The target is the chemotaxis protein CheY from the Bacteroidota/Chlorobiota group.

Target sequence: MKKKILIIDDDSDIIEALKLFLEAKGYEVKGETKPSKAIELFNSFKPDLAILDVMMDEPDEGFFIAQKIKKINPSCPLIIYSSISKALGYDFAKSEVIVAEDFVDKPADPNVLLDLLNKYLGGSNYD

Starting nanobody binder, numbered sequentially along the chain: EVQLVESGGGLVKPGGSLRLSCAASGFTFSRKSFFWFRQAPGKEREFVSAINSNGNAYYADSVKGRFTISRDNAKNSLYLQMNSLRAEDTAVYYCVTIPTEDGDVAAYWGQGTLVTVSS

Predicted complex (target, then binder):
Amino acid sequence: MKKKILIIDDDSDIIEALKLFLEAKGYEVKGETKPSKAIELFNSFKPDLAILDVMMDEPDEGFFIAQKIKKINPSCPLIIYSSISKALGYDFAKSEVIVAEDFVDKPADPNVLLDLLNKYLGGSNYD
Amino acid sequence: EVQLVESGGGLVKPGGSLRLSCAASGFTFSRKSFFWFRQAPGKEREFVSAINSNGNAYYADSVKGRFTISRDNAKNSLYLQMNSLRAEDTAVYYCVTIPTEDGDVAAYWGQGTLVTVSS
Repeated sequence: MKKKILIIDDDSDIIEALKLFLEAKGYEVKGETKPSKAIELFNSFKPDLAILDVMMDEPDEGFFIAQKIKKINPSCPLIIYSSISKALGYDFAKSEVIVAEDFVDKPADPNVLLDLLNKYLGGSNYD
Repeated sequence: EVQLVESGGGLVKPGGSLRLSCAASGFTFSRKSFFWFRQAPGKEREFVSAINSNGNAYYADSVKGRFTISRDNAKNSLYLQMNSLRAEDTAVYYCVTIPTEDGDVAAYWGQGTLVTVSS
């Protein structure tokens, strides 16, 4: 059974690149560029893991999406994939301000995200 | 041309209150999210609070229940109401925003306003 990954990022090129990469590794992937539709898709797709950019069209909209995801399903691992720490000069991973399992600074080698998926989902791809 | 100017800092006794203001110009205020950060002497900058364009607020645990962030889009102003102040709240407080247009991710910081909580 393929593990389901939701990518929430306002950059459609990032979504498409990660989607192609992760699908080749055996994951089922959906992406959403609009903050206003992200929670609807989370509820309908029921992902096993979510990747979220907190620097969306409205810079802190992702903060509230992260909190809402954790209220809906606290068991769904959440990885922050964002330039927000660099943009603010502040280490959000260390601060515990955003409740998430891991933080990855953009840009990163897609294998960094794959390693985290394997960490939280037990490497359940079908390669 | 982006400007953020904080005011309202000062000396206050423990248990007291202060209201910080941040006057903003050079961008469309109503579409931006804003942050308050602070830096105590000899310490690193610390997140305090955030507010999005819809007025939804988020707080660090250390200030939750005592501080209230708000915005007035008509006056292009951001506020931080600080109640039940403690000595550990002593810091320079910064108003911060992040541009989201045209791929610019660098934050804009105000000059800061000093809050001193001392008996």

Every structure and every effect on binding described here is computed rather than measured.

## Round 1

What do p.Asn54Ile, p.Thr100Arg and p.Val105Asp together do to the starting binder?

Result: Predicted binding is stronger, and this design becomes the reference, the basis for further substitutions. In CDR3, Thr100 has no steady contact, whereas Arg100 forms a salt bridge with target Asp10 and hydrogen-bonds to the backbone of target Met55 and Met56. Binder position 105 still packs against target Met55, and position 54 loses a faint contact. Arg100 plausibly drives the gain, but its effect is not isolated.

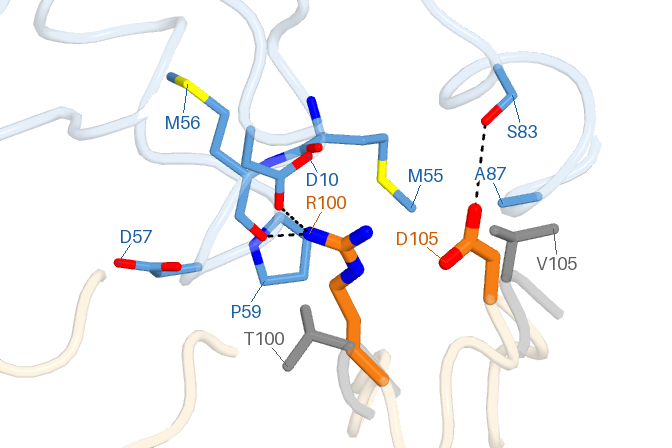
Substitutions p.Thr100Arg and p.Val105Asp (old side chains gray, new orange) with target residues including Asp10, Met55 and Ser83 (blue). Here and below, any dashes link polar atoms that lie close in one sampled model; the discussion ignores those that don't recur across predictions.

## Round 2

How does p.Asn56Arg in CDR2 fare?

Result: It ranks better and is carried forward. Both side chains lie against target Phe64. Binder Asp61 gains contact with target Glu96, while binder Phe35 and Tyr58 lose some packing. A positive charge may suit the acidic target loop nearby, although this model shows no salt bridge from Arg56.

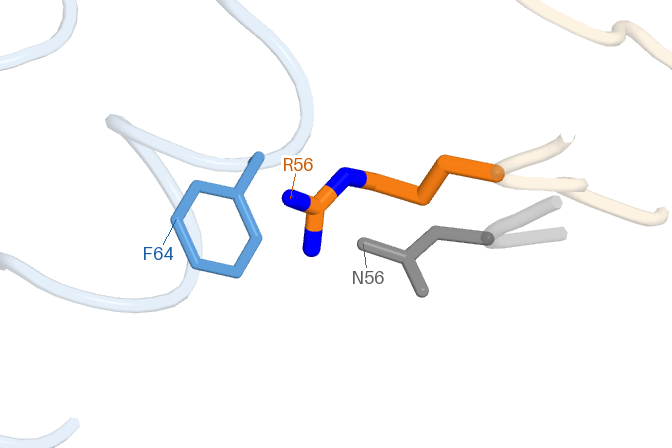
Substitution p.Asn56Arg beside target Phe64.

## Round 3

What follows from combining p.Ser33Thr, p.Ala50Ser and p.Ser53Arg?

Result: Computed binding goes down, so the reference stands. Binder Thr33 preserves hydrogen bonds to target Glu58 and Asp60, and binder position 50 still only grazes target Phe63. Arg53 rests against target Glu58 without the hydrogen bonds that serine makes there. That loss may matter, but any of the three substitutions could be responsible.

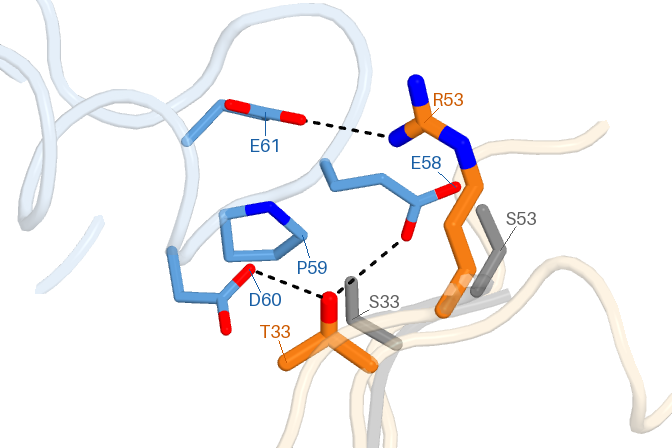
Substitutions p.Ser33Thr and p.Ser53Arg with target Glu58, Pro59, Asp60 and Glu61.

## Round 4

What happens when p.Arg100Lys exchanges one positive side chain for another?

Result: The variant underperforms in silico, and Arg100 stays. Lysine keeps the salt bridge to target Asp10 and the hydrogen bonds to the target backbone, so the contacts do not explain the drop. Arginine's broad guanidinium group may reach these several partners with better geometry.

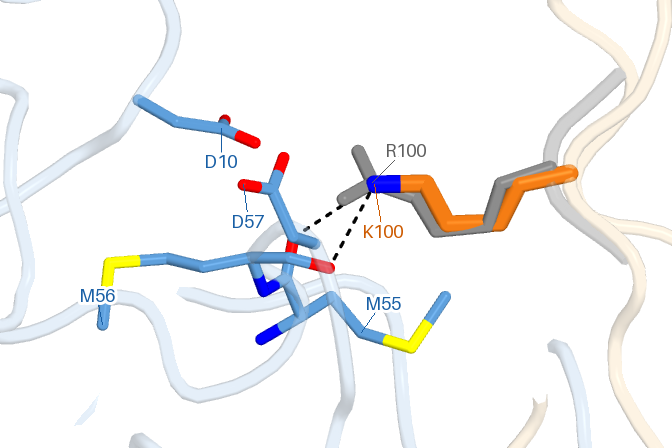
Substitution p.Arg100Lys with target Asp10, Met55, Met56 and Asp57.

## Round 5

How does p.Ser53Lys compare with the reference?

Result: Predicted binding is about the same, and Ser53 is retained. Lysine gives up hydrogen bonds to target Glu58, but bonds to the backbone of target Asp57 and packs against target Glu58 and Pro59. Binder Tyr58 also regains contact with target Phe64. The gains and losses appear to balance.

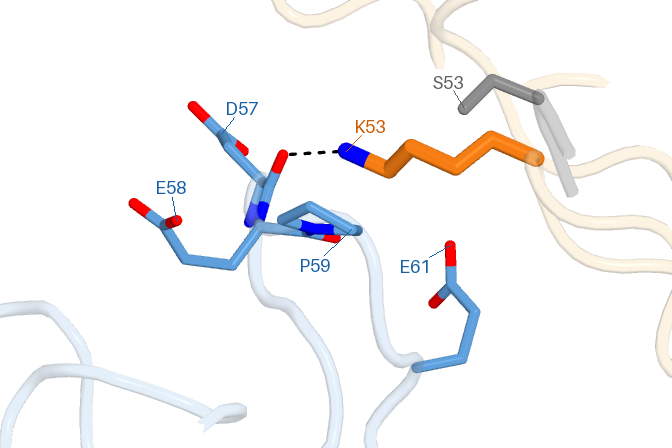
Substitution p.Ser53Lys near target Asp57, Glu58 and Pro59.

## Round 6

What is the joint effect of p.Ile51His, p.Tyr58His and p.Ile98Leu?

Result: The design ranks far worse and is set aside. In the reference, binder Tyr58 meets target Phe63 and Val97, binder Ile98 meets target Met55, Pro59 and Leu88, and binder Ile51 hardly reaches the target. The variant cannot be placed reliably, so its contacts are unknown. Disrupted hydrophobic packing is a possible cause, but no single substitution can be blamed.

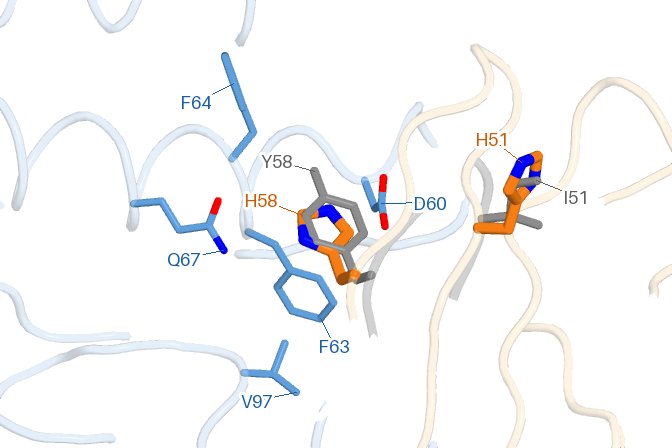
Substitutions p.Tyr58His and p.Ile51His with target Asp60, Phe63, Phe64 and Val97.

## Round 7

What does p.Asp105Phe do in CDR3?

Result: Predicted binding is far weaker, and Asp105 remains. Both residues pack against target Met55, but aspartate also hydrogen-bonds to target Ser83, which a phenyl ring cannot replicate. Losing that polar partner probably contributes.

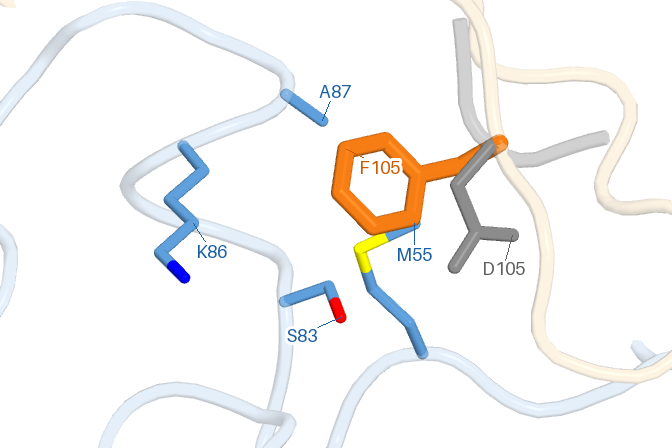
Substitution p.Asp105Phe with target Met55, Ser83, Lys86 and Ala87.

## Round 8

How does the binder respond to p.Ser33Leu in CDR1?

Result: It outperforms the reference in silico and takes its place. Serine hydrogen-bonds to target Glu58 and Asp60 and touches target Pro59, while leucine makes only a backbone hydrogen bond to Asp60. Elsewhere, binder Arg31 gains a salt bridge with target Glu58, binder Asn52 bonds to the backbone of target Asp60, and binder Phe37 reaches target Phe92, though binder Asp105 leaves target Met55. The benefit may be indirect, arising from how neighbouring residues settle.

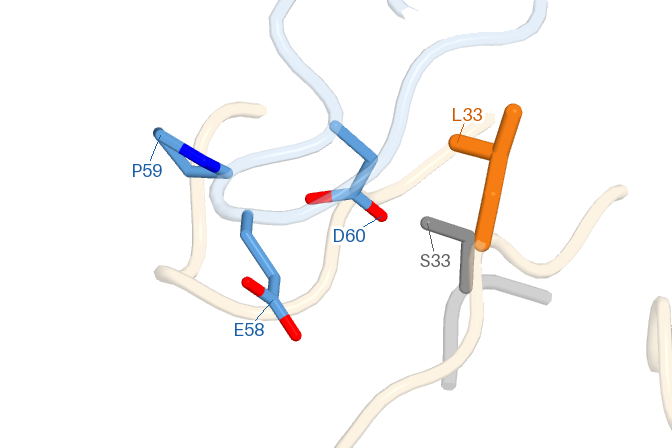
Substitution p.Ser33Leu beside target Glu58, Pro59 and Asp60.

## Round 9

What comes of p.Tyr58Leu?

Result: Computed binding goes down, so Tyr58 is kept. Leucine still packs against target Phe63, Phe64 and Val97, but loses tyrosine's contact with target Gln67 and its hydrogen bond to the Phe64 backbone. Binder Arg56 also ends up near the like-charged target Lys68. This patch seems to favor an aromatic ring with a polar tip over hydrophobicity alone.

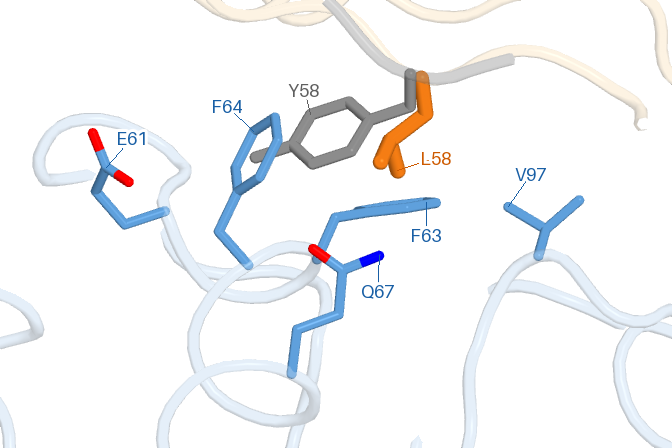
Substitution p.Tyr58Leu with target Phe63, Phe64, Gln67 and Val97.

## Round 10

How does p.Asp105Asn, which removes a charge, affect the design?

Result: It ranks worse and is not adopted. Aspartate packs against and hydrogen-bonds to target Ser83, whereas asparagine only brushes target Ser83 and Ala87. Since the two are similar in size, the carboxylate is probably the better partner for the serine.

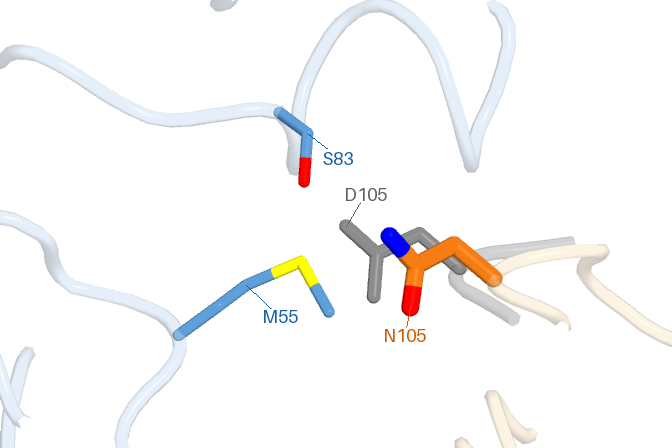
Substitution p.Asp105Asn near target Met55 and Ser83.

## Round 11

Where does p.Arg56Tyr leave the binder?

Result: It underperforms by a wide margin in silico, and Arg56 stays. In the current reference, arginine forms a salt bridge with target Glu61 while lying against target Phe64. Tyrosine lacks the charge, which may explain the fall, but the variant yields no trustworthy bound arrangement to confirm this.

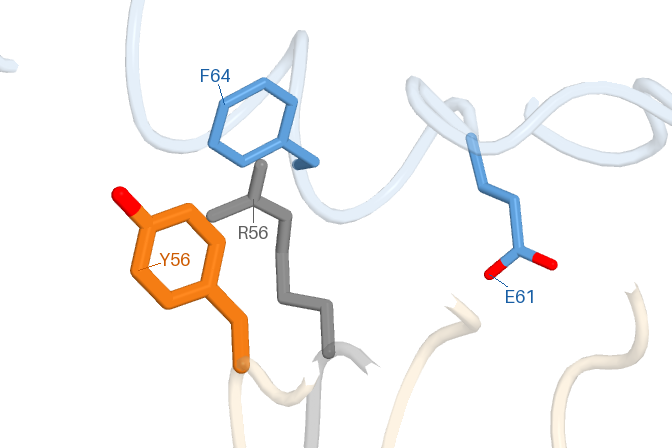
Substitution p.Arg56Tyr with target Glu61 and Phe64.

## Round 12

What do p.Arg31Lys, p.Phe35Thr and p.Tyr58Pro do as a set?

Result: Computed binding goes down sharply, and none is kept. Lys31 does not sustain arginine's salt bridge to target Glu58, and Thr35 loses phenylalanine's packing against target Phe63, Ile84 and Leu88. Of tyrosine's partners, Pro58 retains only target Val97. Removing two aromatic rings is probably costly, though the three effects cannot be separated.

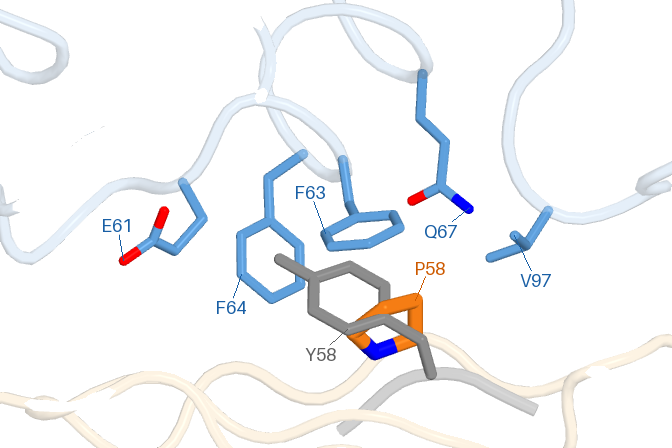
Substitution p.Tyr58Pro with target Phe63, Phe64, Gln67 and Val97.

## Round 13

How does p.Asp105Tyr turn out?

Result: Predicted binding is weaker, leaving the reference unchanged. Despite its hydroxyl, tyrosine loses the hydrogen bond to target Ser83 and only skims that residue and target Ala87. Binder Trp109 also loses contact with target Leu88. The missing Ser83 bond, shared with the phenylalanine and asparagine variants, is a likely common cause.

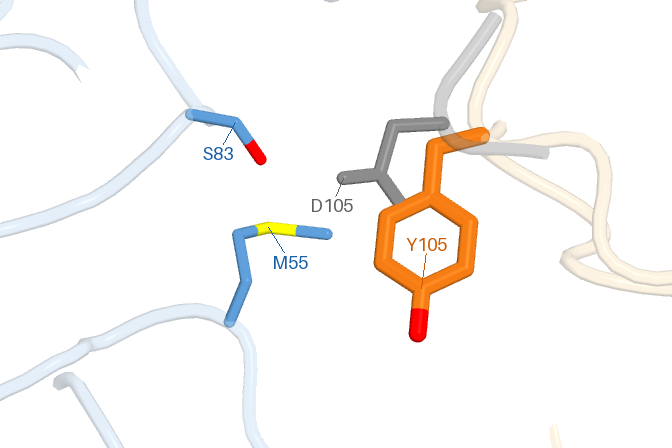
Substitution p.Asp105Tyr near target Met55 and Ser83.

## Round 14

What is the effect of p.Asn52Gly in CDR2?

Result: The variant ranks worse and is dropped. Asparagine packs against target Asp60 and hydrogen-bonds to its backbone and to target Glu61. Glycine, with no side chain, keeps only a faint contact with Asp60, and binder Phe37 loses target Phe92. Asn52 thus appears to help anchor the acidic loop.

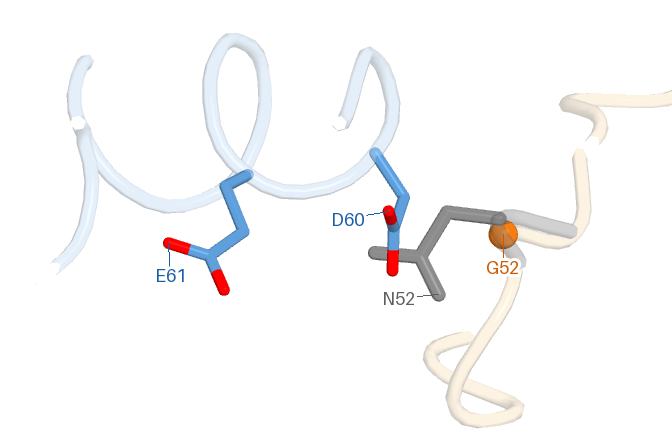
Substitution p.Asn52Gly beside target Asp60 and Glu61.

## Round 15

What about a large side chain there, with p.Asn52Tyr?

Result: Predicted binding is much weaker, so Asn52 remains. Tyrosine replaces asparagine's hydrogen bonds with new ones to the backbone of target Val54, Gly62 and Phe63. Meanwhile, binder Ser53 loses its bonds to target Asp60, and binder Phe37 again loses target Phe92. The ring may make its contacts at the expense of the surrounding fit.

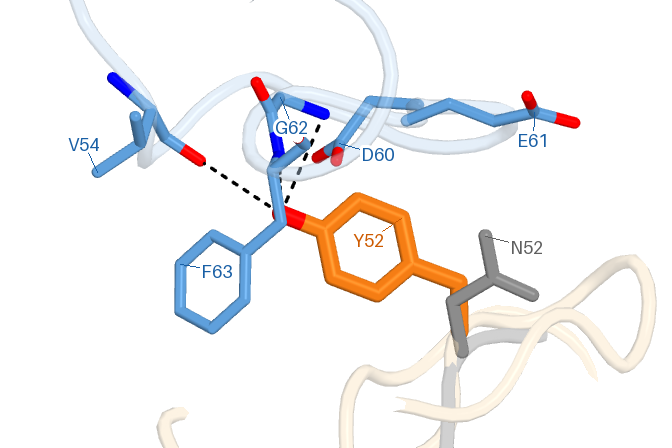
Substitution p.Asn52Tyr with target Val54, Asp60, Glu61, Gly62 and Phe63.

## Round 16

How does p.Leu33His compare?

Result: It underperforms in silico, and Leu33 is retained. Histidine has no steady target contact, so the backbone bond to target Asp60 disappears. The contacts that binder Arg31, Phe37 and Asn52 gain with leucine also vanish, supporting the inference that position 33 acts through other residues.

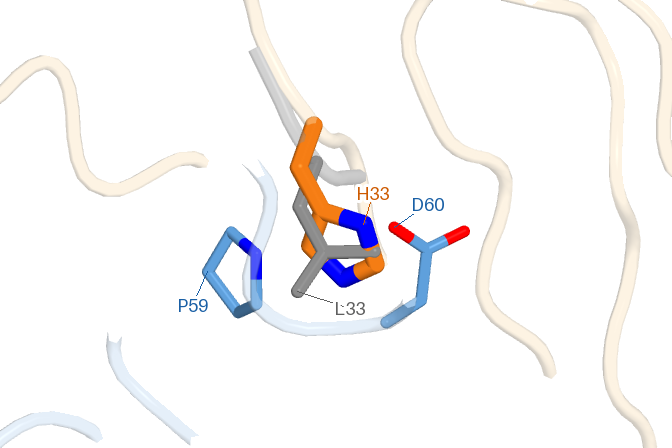
Substitution p.Leu33His near target Pro59 and Asp60.

## Which design ranks best overall?

The round 8 design carries p.Ser33Leu, p.Asn54Ile, p.Asn56Arg, p.Thr100Arg and p.Val105Asp. It ranks far better than the start, and its interface is predicted with moderate confidence.

Final sequence: EVQLVESGGGLVKPGGSLRLSCAASGFTFSRKLFFWFRQAPGKEREFVSAINSIGRAYYADSVKGRFTISRDNAKNSLYLQMNSLRAEDTAVYYCVTIPREDGDDAAYWGQGTLVTVSS

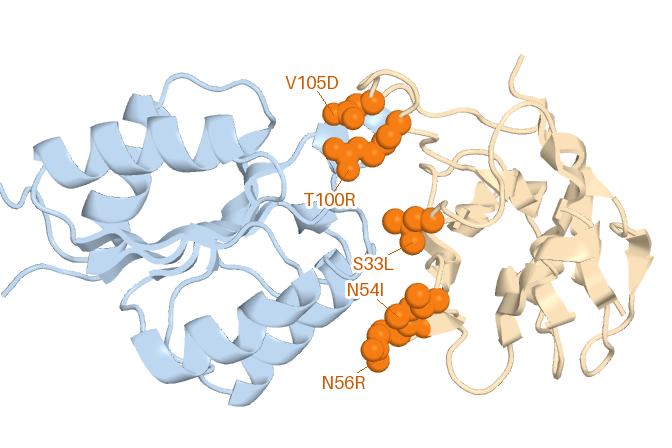
The whole final complex, with the target pale blue, the binder pale orange and side chains that differ from the start as orange spheres.

## What does this target want from a binder?

The predictions favor positive and hydrogen-bonding side chains facing the target's acidic residues. Binder Arg100 pairs with target Asp10 and Asp57, binder Arg56 with target Glu61, and binder Arg31 with target Glu58. Binder Asn52 and Ser53 hold target Asp60, while binder Asp105 bonds to target Ser83. At binder position 33, leucine is preferred to serine or histidine, apparently for indirect reasons.

They also favor aromatic and hydrophobic cover over target Met55, Phe63, Phe64, Leu88, Tyr90, Phe92 and Val97. Binder Phe35, Phe37, Phe47, Tyr58, Ile98 and Trp109 supply it, although only Tyr58 is tested alone.

For predicted binding, the binder changes to avoid are lysine at 100, tyrosine at 56, glycine or tyrosine at 52, leucine at 58, and asparagine, phenylalanine or tyrosine at 105. Matching the charge or size of a favored side chain is not always enough.